A nanobody against a GRAM domain-containing protein

The surface in question is mostly greasy: a run of leucines and a phenylalanine on loops, next to a strand face where hydrophobic and polar residues mix, with a lysine and a glutamate at its edge. The target is a GRAM domain-containing protein, and the chain shown may be a single domain of it. The binder is a nanobody of 126 residues. Both the structures and the binding outcomes here are computed estimates, not measurements, and only experiments could confirm them.

Target sequence: MTEEYEYEGKANLFKGFESTGGKLYLTKRALIHRPHKGNFQRGETIIALKEISDVTTRNTLLLVPNGLLVTSTDGETYKLVVEKRETWVEKINLLRKQH

Starting nanobody: EVQLQASGGGLVQAGGSLRLSCAASGRTSSILAMAWFRQAPGKEREFVTAISISNGITSYTDSVKGRFTISRDNAKNTVYLEMNSLKPEDTAVYYCATLNYSGDLKTSVDDFKTYWGQGTQVTVSS

Predicted structure:
């Protein structure tokens, strides 16, 4: 009944060569990665949709399959590995372009 | 459950060359990529270069492009770092690392693990 998230799925967030397994959540305002092992206060990464300038499906710096690259307007990049990466691109772009 | 042995460090004059090697043993069939990192005194460990085991694609940090080359042998369990035109700022402990997939049925394809070797010292004198 309570719909906190528009879409969600398992995701690894890579910082350099280190990966953090967790879940990726899409809300009307943000993309949120929450680590499996952390409580909600640790290791959470929040990217406001209005600050996303680009989302691409490419195997990136870490050379892993199923890569999703999210670029923010300040040039910061977020390197994720997700299932159904084309679906993630579609849903993120749909929501971030809404008024 | 991957063991990494890095070697080949030493003292060299600026402009010189060194070749580092890193041999992986243990659960090597799950290795997706191997990498070199370095840590200078008082600084955080930083990425230097990596190579994908499956397709050979390489990545380099900007400060080493054109000077360093990562390669692997036929067994795909050993990687090398050819370091040319060395500078004093390359002085650091160099660490080999692997990125592995765990393959646990209770987790998704998003469970990756990083294993670290012991460092090898590279010192570049002016």
């Amino acid at each position: 009944m309570t719909e906190e998230y528009e879409y969600e799925g398992k995701a690894n967030l890579f910082k350099g060569f280190e990966s953090t397994g967790g879940k990726l959540y899409l809300t009307k305002r943000a993309l949120i990665h929450r680590p499996h092992k952390g409580n909600f206060q640790r290791g959470e990464t929040i990217i406001a949709l209005k600050e996303i300038s680009d989302v691409t499906t490419r195997n990136t710096l870490l050379l892993v399959p199923n890569g999703l690259l999210v670029t923010s307007t300040d040039g910061e990049t977020y390197k994720l590995v997700v299932e159904k990466r084309e679906t993630w691109v579609e849903k993120i772009n749909l929501l971030r372009k809404q008024h | 459950e991957v063991q990494l042995q890095a070697s080949g460090g030493g003292l060299v004059q600026a402009g010189g060359s060194l070749r580092l090697s890193c041999a992986a043993s243990g659960r090597t069939s799950s290795i997706l990529a191997m990498a070199w990192f370095r840590q200078a005194p008082g600084k955080e460990r930083e990425f230097v270069t990596a190579i994908s085991i499956s397709n050979g694609i390489t990545s380099y940090t900007d400060s080493v492009k054109g000077r360093f080359t990562i390669s692997r042998d036929n067994a795909k369990n050993t990687v090398y770092l050819e370091m040319n035109s060395l500078k004093p700022e390359d002085t650091a402990v160099y660490y080999c690392a692997t990125l592995n997939y765990s393959g646990d049925l209770k987790t998704s394809v998003d469970d990756f693990k990083t294993y670290w070797g012991q460092g090898t010292q590279v010192t570049v004198s002016s």

Numbering is sequential along each chain, not an antibody scheme. In the starting model, the nanobody's CDR3 did most of the work. Its F112 sat against the target's N12, F14, V64 and V81, its L99 met F14 and F17, and its D110 lay on K10. T114, also in CDR3, bonded to the backbone of the target's F17. From CDR2, S52 and I57 covered the target's L63, while A35 in CDR1 and F37 in the framework touched F17.

Trial 1 made two changes, A33->I in CDR1 and L99->M in CDR3. A33 had only grazed the target's F17, whereas L99 lay against F14 and F17. What this pair does, basically, is reduce predicted binding, so the starting design remained the current lead. The model gave no trustworthy placement for the variant, so the contacts don't show which change did the harm.

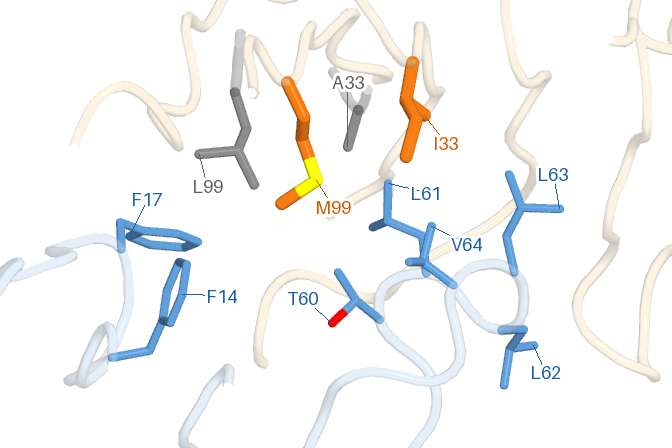
Close-up of A33->I and L99->M, with old side chains gray, new ones orange and target residues blue, including F14, F17 and L61 to L63. Throughout, dashed lines are the polar contacts of just the one model drawn; some don't hold up in repeat predictions, and the text doesn't count them.

Trial 2 combined A50->P in CDR2 with S108->I and D110->S in CDR3. A50 and S108 had made only slight contact, with the target's L63 and E83 respectively, while D110 rested on K10. After these changes, the binder was predicted to hold on to the target about as tightly as the current lead did, and the lead was kept. I108 now lay against V81 and E83, and the binder's F47 reached F17, but S110 no longer engaged K10 and W116 lost its hydrogen bond to E18. Gains and losses probably offset each other.

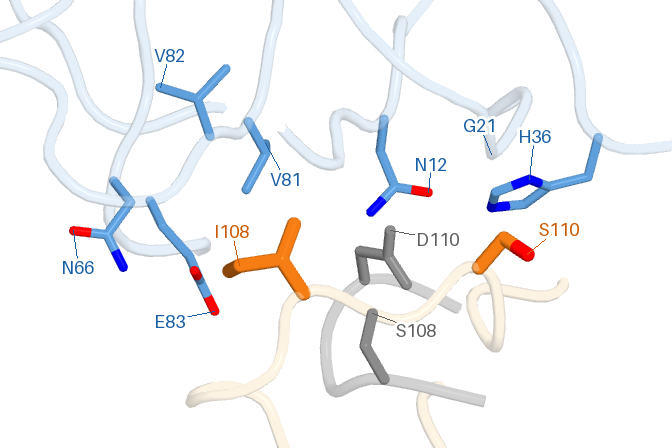
Close-up of S108->I and D110->S, with the old binder laid onto the new pose, near the target's N12, H36, V81 and E83.

Trial 3 was a single change, V109->I, in CDR3. V109 sat near the target's N12 and E83 without pressing on either. Introduce V109->I and what you get is a predicted decline in binding, so V109 stayed. The change adds just one methylene group, and with no reliable pose the contacts don't explain the loss.

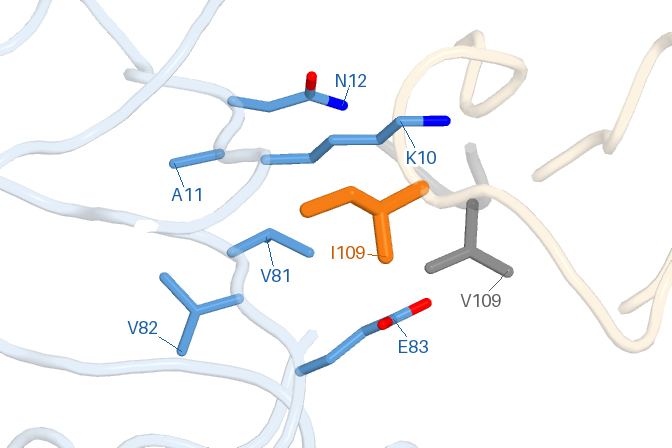
Close-up of V109->I, with the target's K10, N12, V81 and E83 among the residues drawn.

Trial 4 changed A35->Y in CDR1, where the small alanine lay directly on the target's F17. What A35->Y does, basically, is reduce predicted binding, and A35 was retained. No dependable pose came out, but a likely reason is size: a tyrosine needs far more room than an alanine at a spot already in close contact.

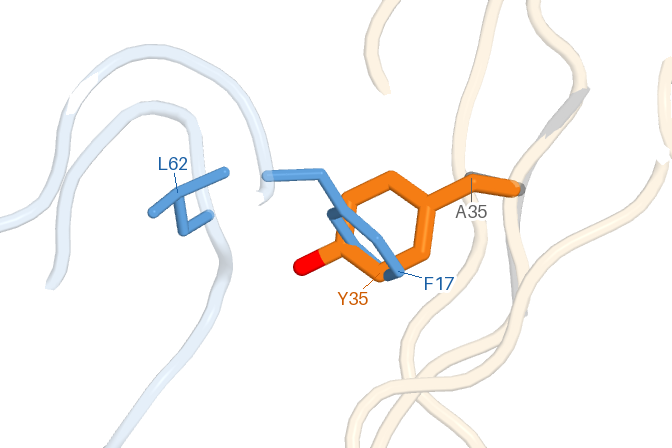
Close-up of A35->Y, with the variant laid onto the earlier design's pose, beside the target's F17 and L62.

Trial 5 brought together I57->L in CDR2 and L99->G and D110->S in CDR3. The three old residues touched L63, the F14 and F17 pair, and K10, in that order. After these changes, the binder was predicted to hold on to the target more loosely than the current lead did, and none was kept. Glycine has no side chain to replace leucine's hydrophobic contact, which may have contributed, though the trial can't separate the three.

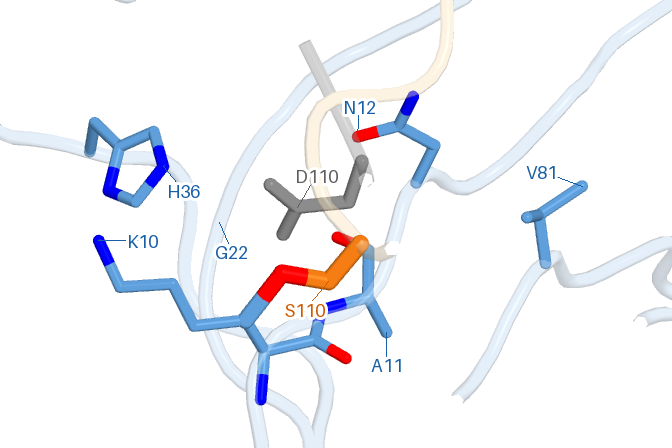
Close-up of D110->S, with the target's K10, N12, H36 and V81 among the residues drawn.

Trial 6 tested F112->H in CDR3. F112 filled a largely hydrophobic patch formed by the target's F14, V64 and V81, with N12 alongside, and its backbone also bonded to S19. Introduce F112->H and what you get is a predicted decline in binding, so F112 stayed in the lead. Histidine is more polar than phenylalanine and probably suits this greasy patch less well.

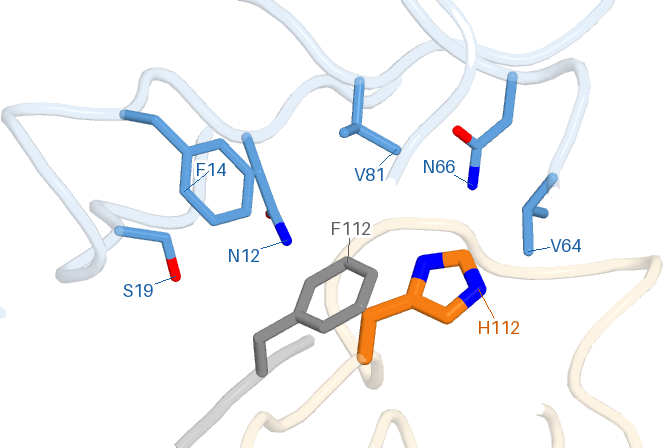
Close-up of F112->H, with the target's N12, F14, S19, V64 and V81 among the residues drawn.

Trial 7 changed I57->Y in CDR2, where the isoleucine covered the target's L63. What I57->Y does, basically, is reduce predicted binding, and the lead was unchanged. The variant had no reliable pose. A bulky, rigid ring may simply fit poorly here.

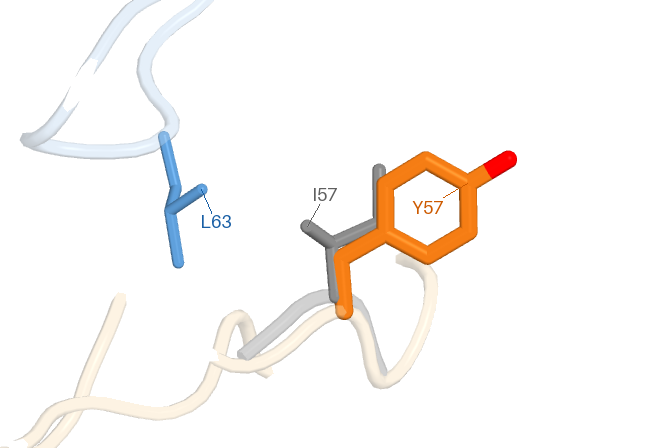
Close-up of I57->Y, with the variant laid onto the earlier design's pose, beside the target's L63.

Trial 8 made three changes: I57->H and S59->H in CDR2, and S108->R in CDR3. I57 covered L63, while S59 and S108 only brushed the target's L61 and E83. After these changes, the binder was predicted to hold on to the target more loosely than the current lead did, so all three were dropped. An arginine near E83 looks sensible on charge alone, but any benefit was not enough to rescue the set, and the fault can't be assigned to one change.

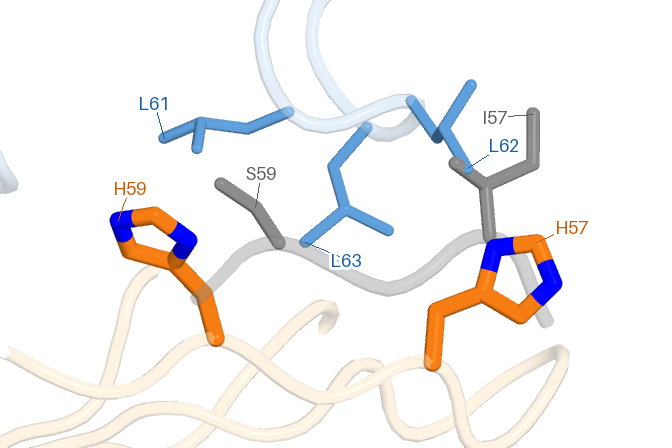
Close-up of I57->H and S59->H, beside the target's L61, L62 and L63.

Trial 9 changed T114->Y in CDR3. The threonine's side chain bonded to the backbone of the target's F17 and also touched F17 and E18. Introduce T114->Y and what you get is a predicted improvement in binding, and Y114 was carried forward in a new current lead. The ring lay against F14, F17 and L61, and the whole pose shifted, bringing the binder's A35, F37 and F47 onto L61. The likely reason is that a large aromatic side chain covers more of this hydrophobic surface than a threonine can.

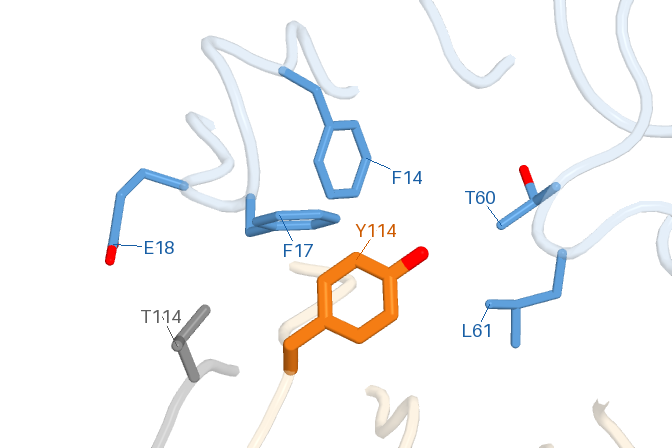
Close-up of T114->Y, with the target's F14, F17, E18, T60 and L61.

Trial 10 changed that same position again, Y114->S, taking away the ring that touched the target's F14, F17 and L61. What Y114->S does, basically, is reduce predicted binding, and by a large margin, so Y114 stayed. Serine is small and polar, and it can't replace the tyrosine's broad hydrophobic contact.

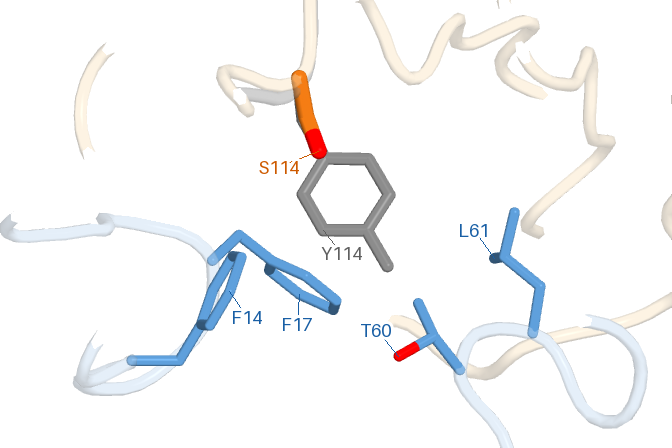
Close-up of Y114->S, with the variant laid onto the earlier design's pose, beside the target's F14, F17, T60 and L61.

Trial 11 combined three CDR3 changes, S108->T, F112->Y and Y114->A. S108 still only grazed E83. F112 lay against F14 and V81 with its backbone bonded to S19, and Y114 covered F14, F17 and L61. After these changes, the binder was predicted to hold on to the target far more loosely than the current lead did, and the lead stood. Losing the ring at 114 fits the previous trial's result, but the other two changes may have added to the damage.

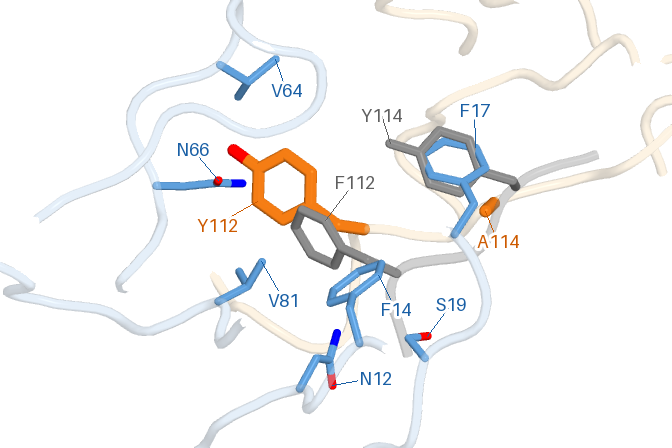
Close-up of F112->Y and Y114->A, with the target's F14, F17, S19 and V81 among the residues drawn.

Trial 12 paired two CDR2 changes, I51->F and S59->Y, with F112->T in CDR3. I51 was marginal, near L63. S59, since the shift in pose, had its side chain bonded to the backbone of the target's L61 and lay against L62 and L63. F112 covered F14 and V81. Introduce these three and what you get is a large predicted decline in binding, so none was adopted. Threonine offers less hydrophobic surface than phenylalanine, one plausible contribution among several.

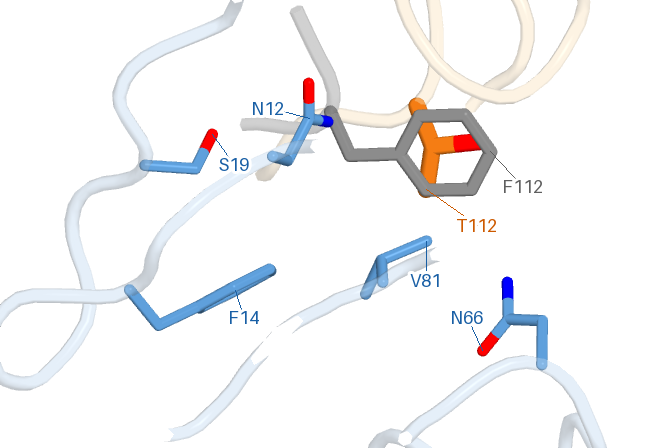
Close-up of F112->T, with the target's N12, F14, S19, N66 and V81.

Trial 13 changed two neighbors in CDR3, T107->G and S108->H, both of which made only light contact with the target's E83. What this pair does, basically, is leave predicted binding as it was, and the lead was kept. G107 stayed marginal, while H108 moved against K10. That new contact brought no visible benefit, perhaps because histidine has little to offer a positively charged lysine.

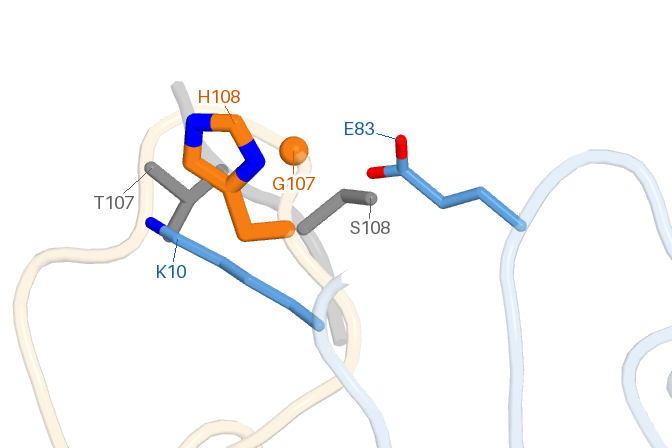
Close-up of T107->G and S108->H, beside the target's K10 and E83.

Trial 14 joined I57->K in CDR2 to K113->H in CDR3. I57 lay on the target's L63, and K113 sat loosely by S19. After these changes, the binder was predicted to hold on to the target about as tightly as the current lead did, and neither was taken up. K57 only skimmed L63, and H113 stayed as marginal as the lysine had been. The isoleucine's contact with L63 seems to have mattered little in this pose.

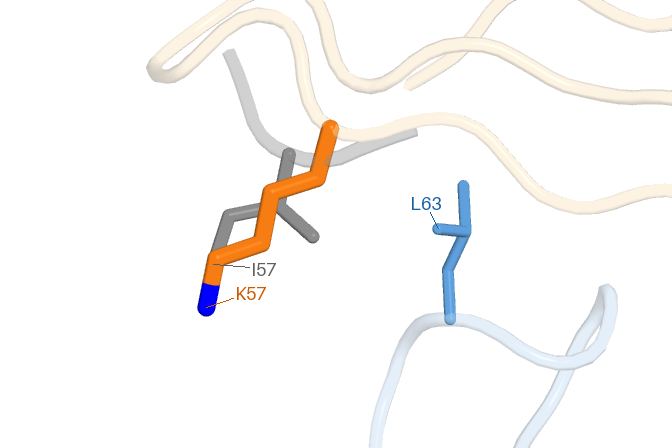
Close-up of I57->K, beside the target's L63.

Trial 15 coupled I57->R in CDR2 with F112->V in CDR3. The old residues touched L63 in one case, and F14 and V81 in the other, with F112's backbone bonded to S19. Introduce this pair and what you get is a predicted improvement in binding, so R57 and V112 joined Y114 in the lead. R57 only brushed L63. V112 kept F14 and V81, and its backbone now bonded to N12 as well as S19. That extra hydrogen bond may help, but the two changes were not tested apart.

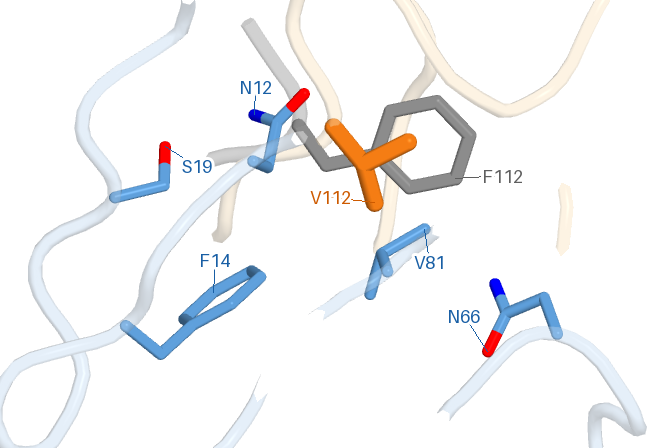
Close-up of F112->V, with the target's N12, F14, S19, N66 and V81.

Trial 16 combined A50->N in CDR2 with D110->W in CDR3. A50 lay against the target's L61, and D110 against K10. What this pair does, basically, is reduce predicted binding, and severely, so A50 and D110 stayed. Asparagine puts a polar group against a leucine, and tryptophan gives up a negative charge beside a lysine. Either could be to blame.

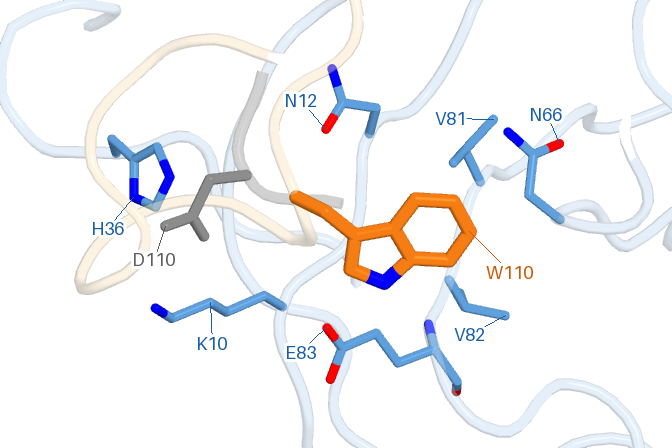
Close-up of D110->W, with the variant laid onto the earlier design's pose, near the target's K10, H36, V81 and E83.

Trial 17 changed L32->I in CDR1 and L99->F and V109->E in CDR3. L32 had no steady contact, L99 touched T60 and L61, and V109 lay among K10, V81, V82 and E83. After these changes, the binder was predicted to hold on to the target more tightly than the current lead did, and all three were carried forward. I32 now met V64, and F99 stayed on T60. E109 came close to E83, an unfavorable pairing of like charges, but nearby S108 bonded to E83 and D111 formed a salt bridge with K10. Those polar contacts may outweigh the repulsion, though no single change can be credited.

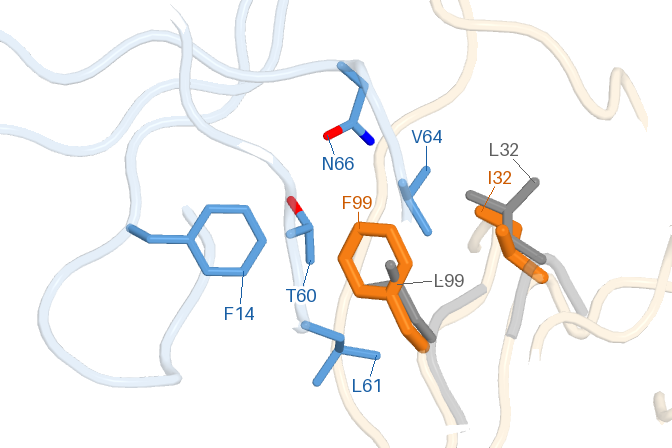
Close-up of L32->I and L99->F, with the target's F14, T60, L61, V64 and N66.

That last lead is the best design overall, predicted to bind far better than the start. It carries I32, R57, F99, E109, V112 and Y114.

Final nanobody: EVQLQASGGGLVQAGGSLRLSCAASGRTSSIIAMAWFRQAPGKEREFVTAISISNGRTSYTDSVKGRFTISRDNAKNTVYLEMNSLKPEDTAVYYCATFNYSGDLKTSEDDVKYYWGQGTQVTVSS

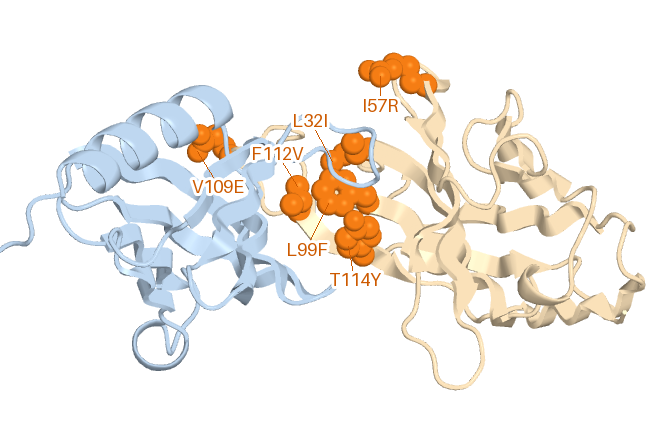
The whole final complex, with the target pale blue, the binder pale orange and the side chains that differ from the start shown as orange spheres.

What does this target want from a binder? The predictions favor a large aromatic at 114, against the target's F14, F17 and L61. This is the clearest lesson, since tyrosine helped and serine hurt badly, each as a single change. At 112 they favor a hydrophobic side chain facing F14 and V81: histidine hurt on its own, tyrosine and threonine appeared only in sets that failed, and valine came in with R57. Small residues suit the tight spots at 35 and 50, though the case at 50 is weaker, because proline was tolerated in a mixed set and asparagine failed in another.

At the edge, acidic side chains at 110 and 111 suit K10, although serine at 110 was tolerated once. Position 57 accepted lysine and arginine in the later pose, while tyrosine failed in the earlier one. At 99, phenylalanine arrived in a successful set, and methionine and glycine in failed ones. Position 109 is unsettled: isoleucine hurt, and glutamate came with an improvement despite sitting near E83. The things to avoid are small or polar residues where the binder meets F14, F17 and L61, and extra bulk where the fit is already close.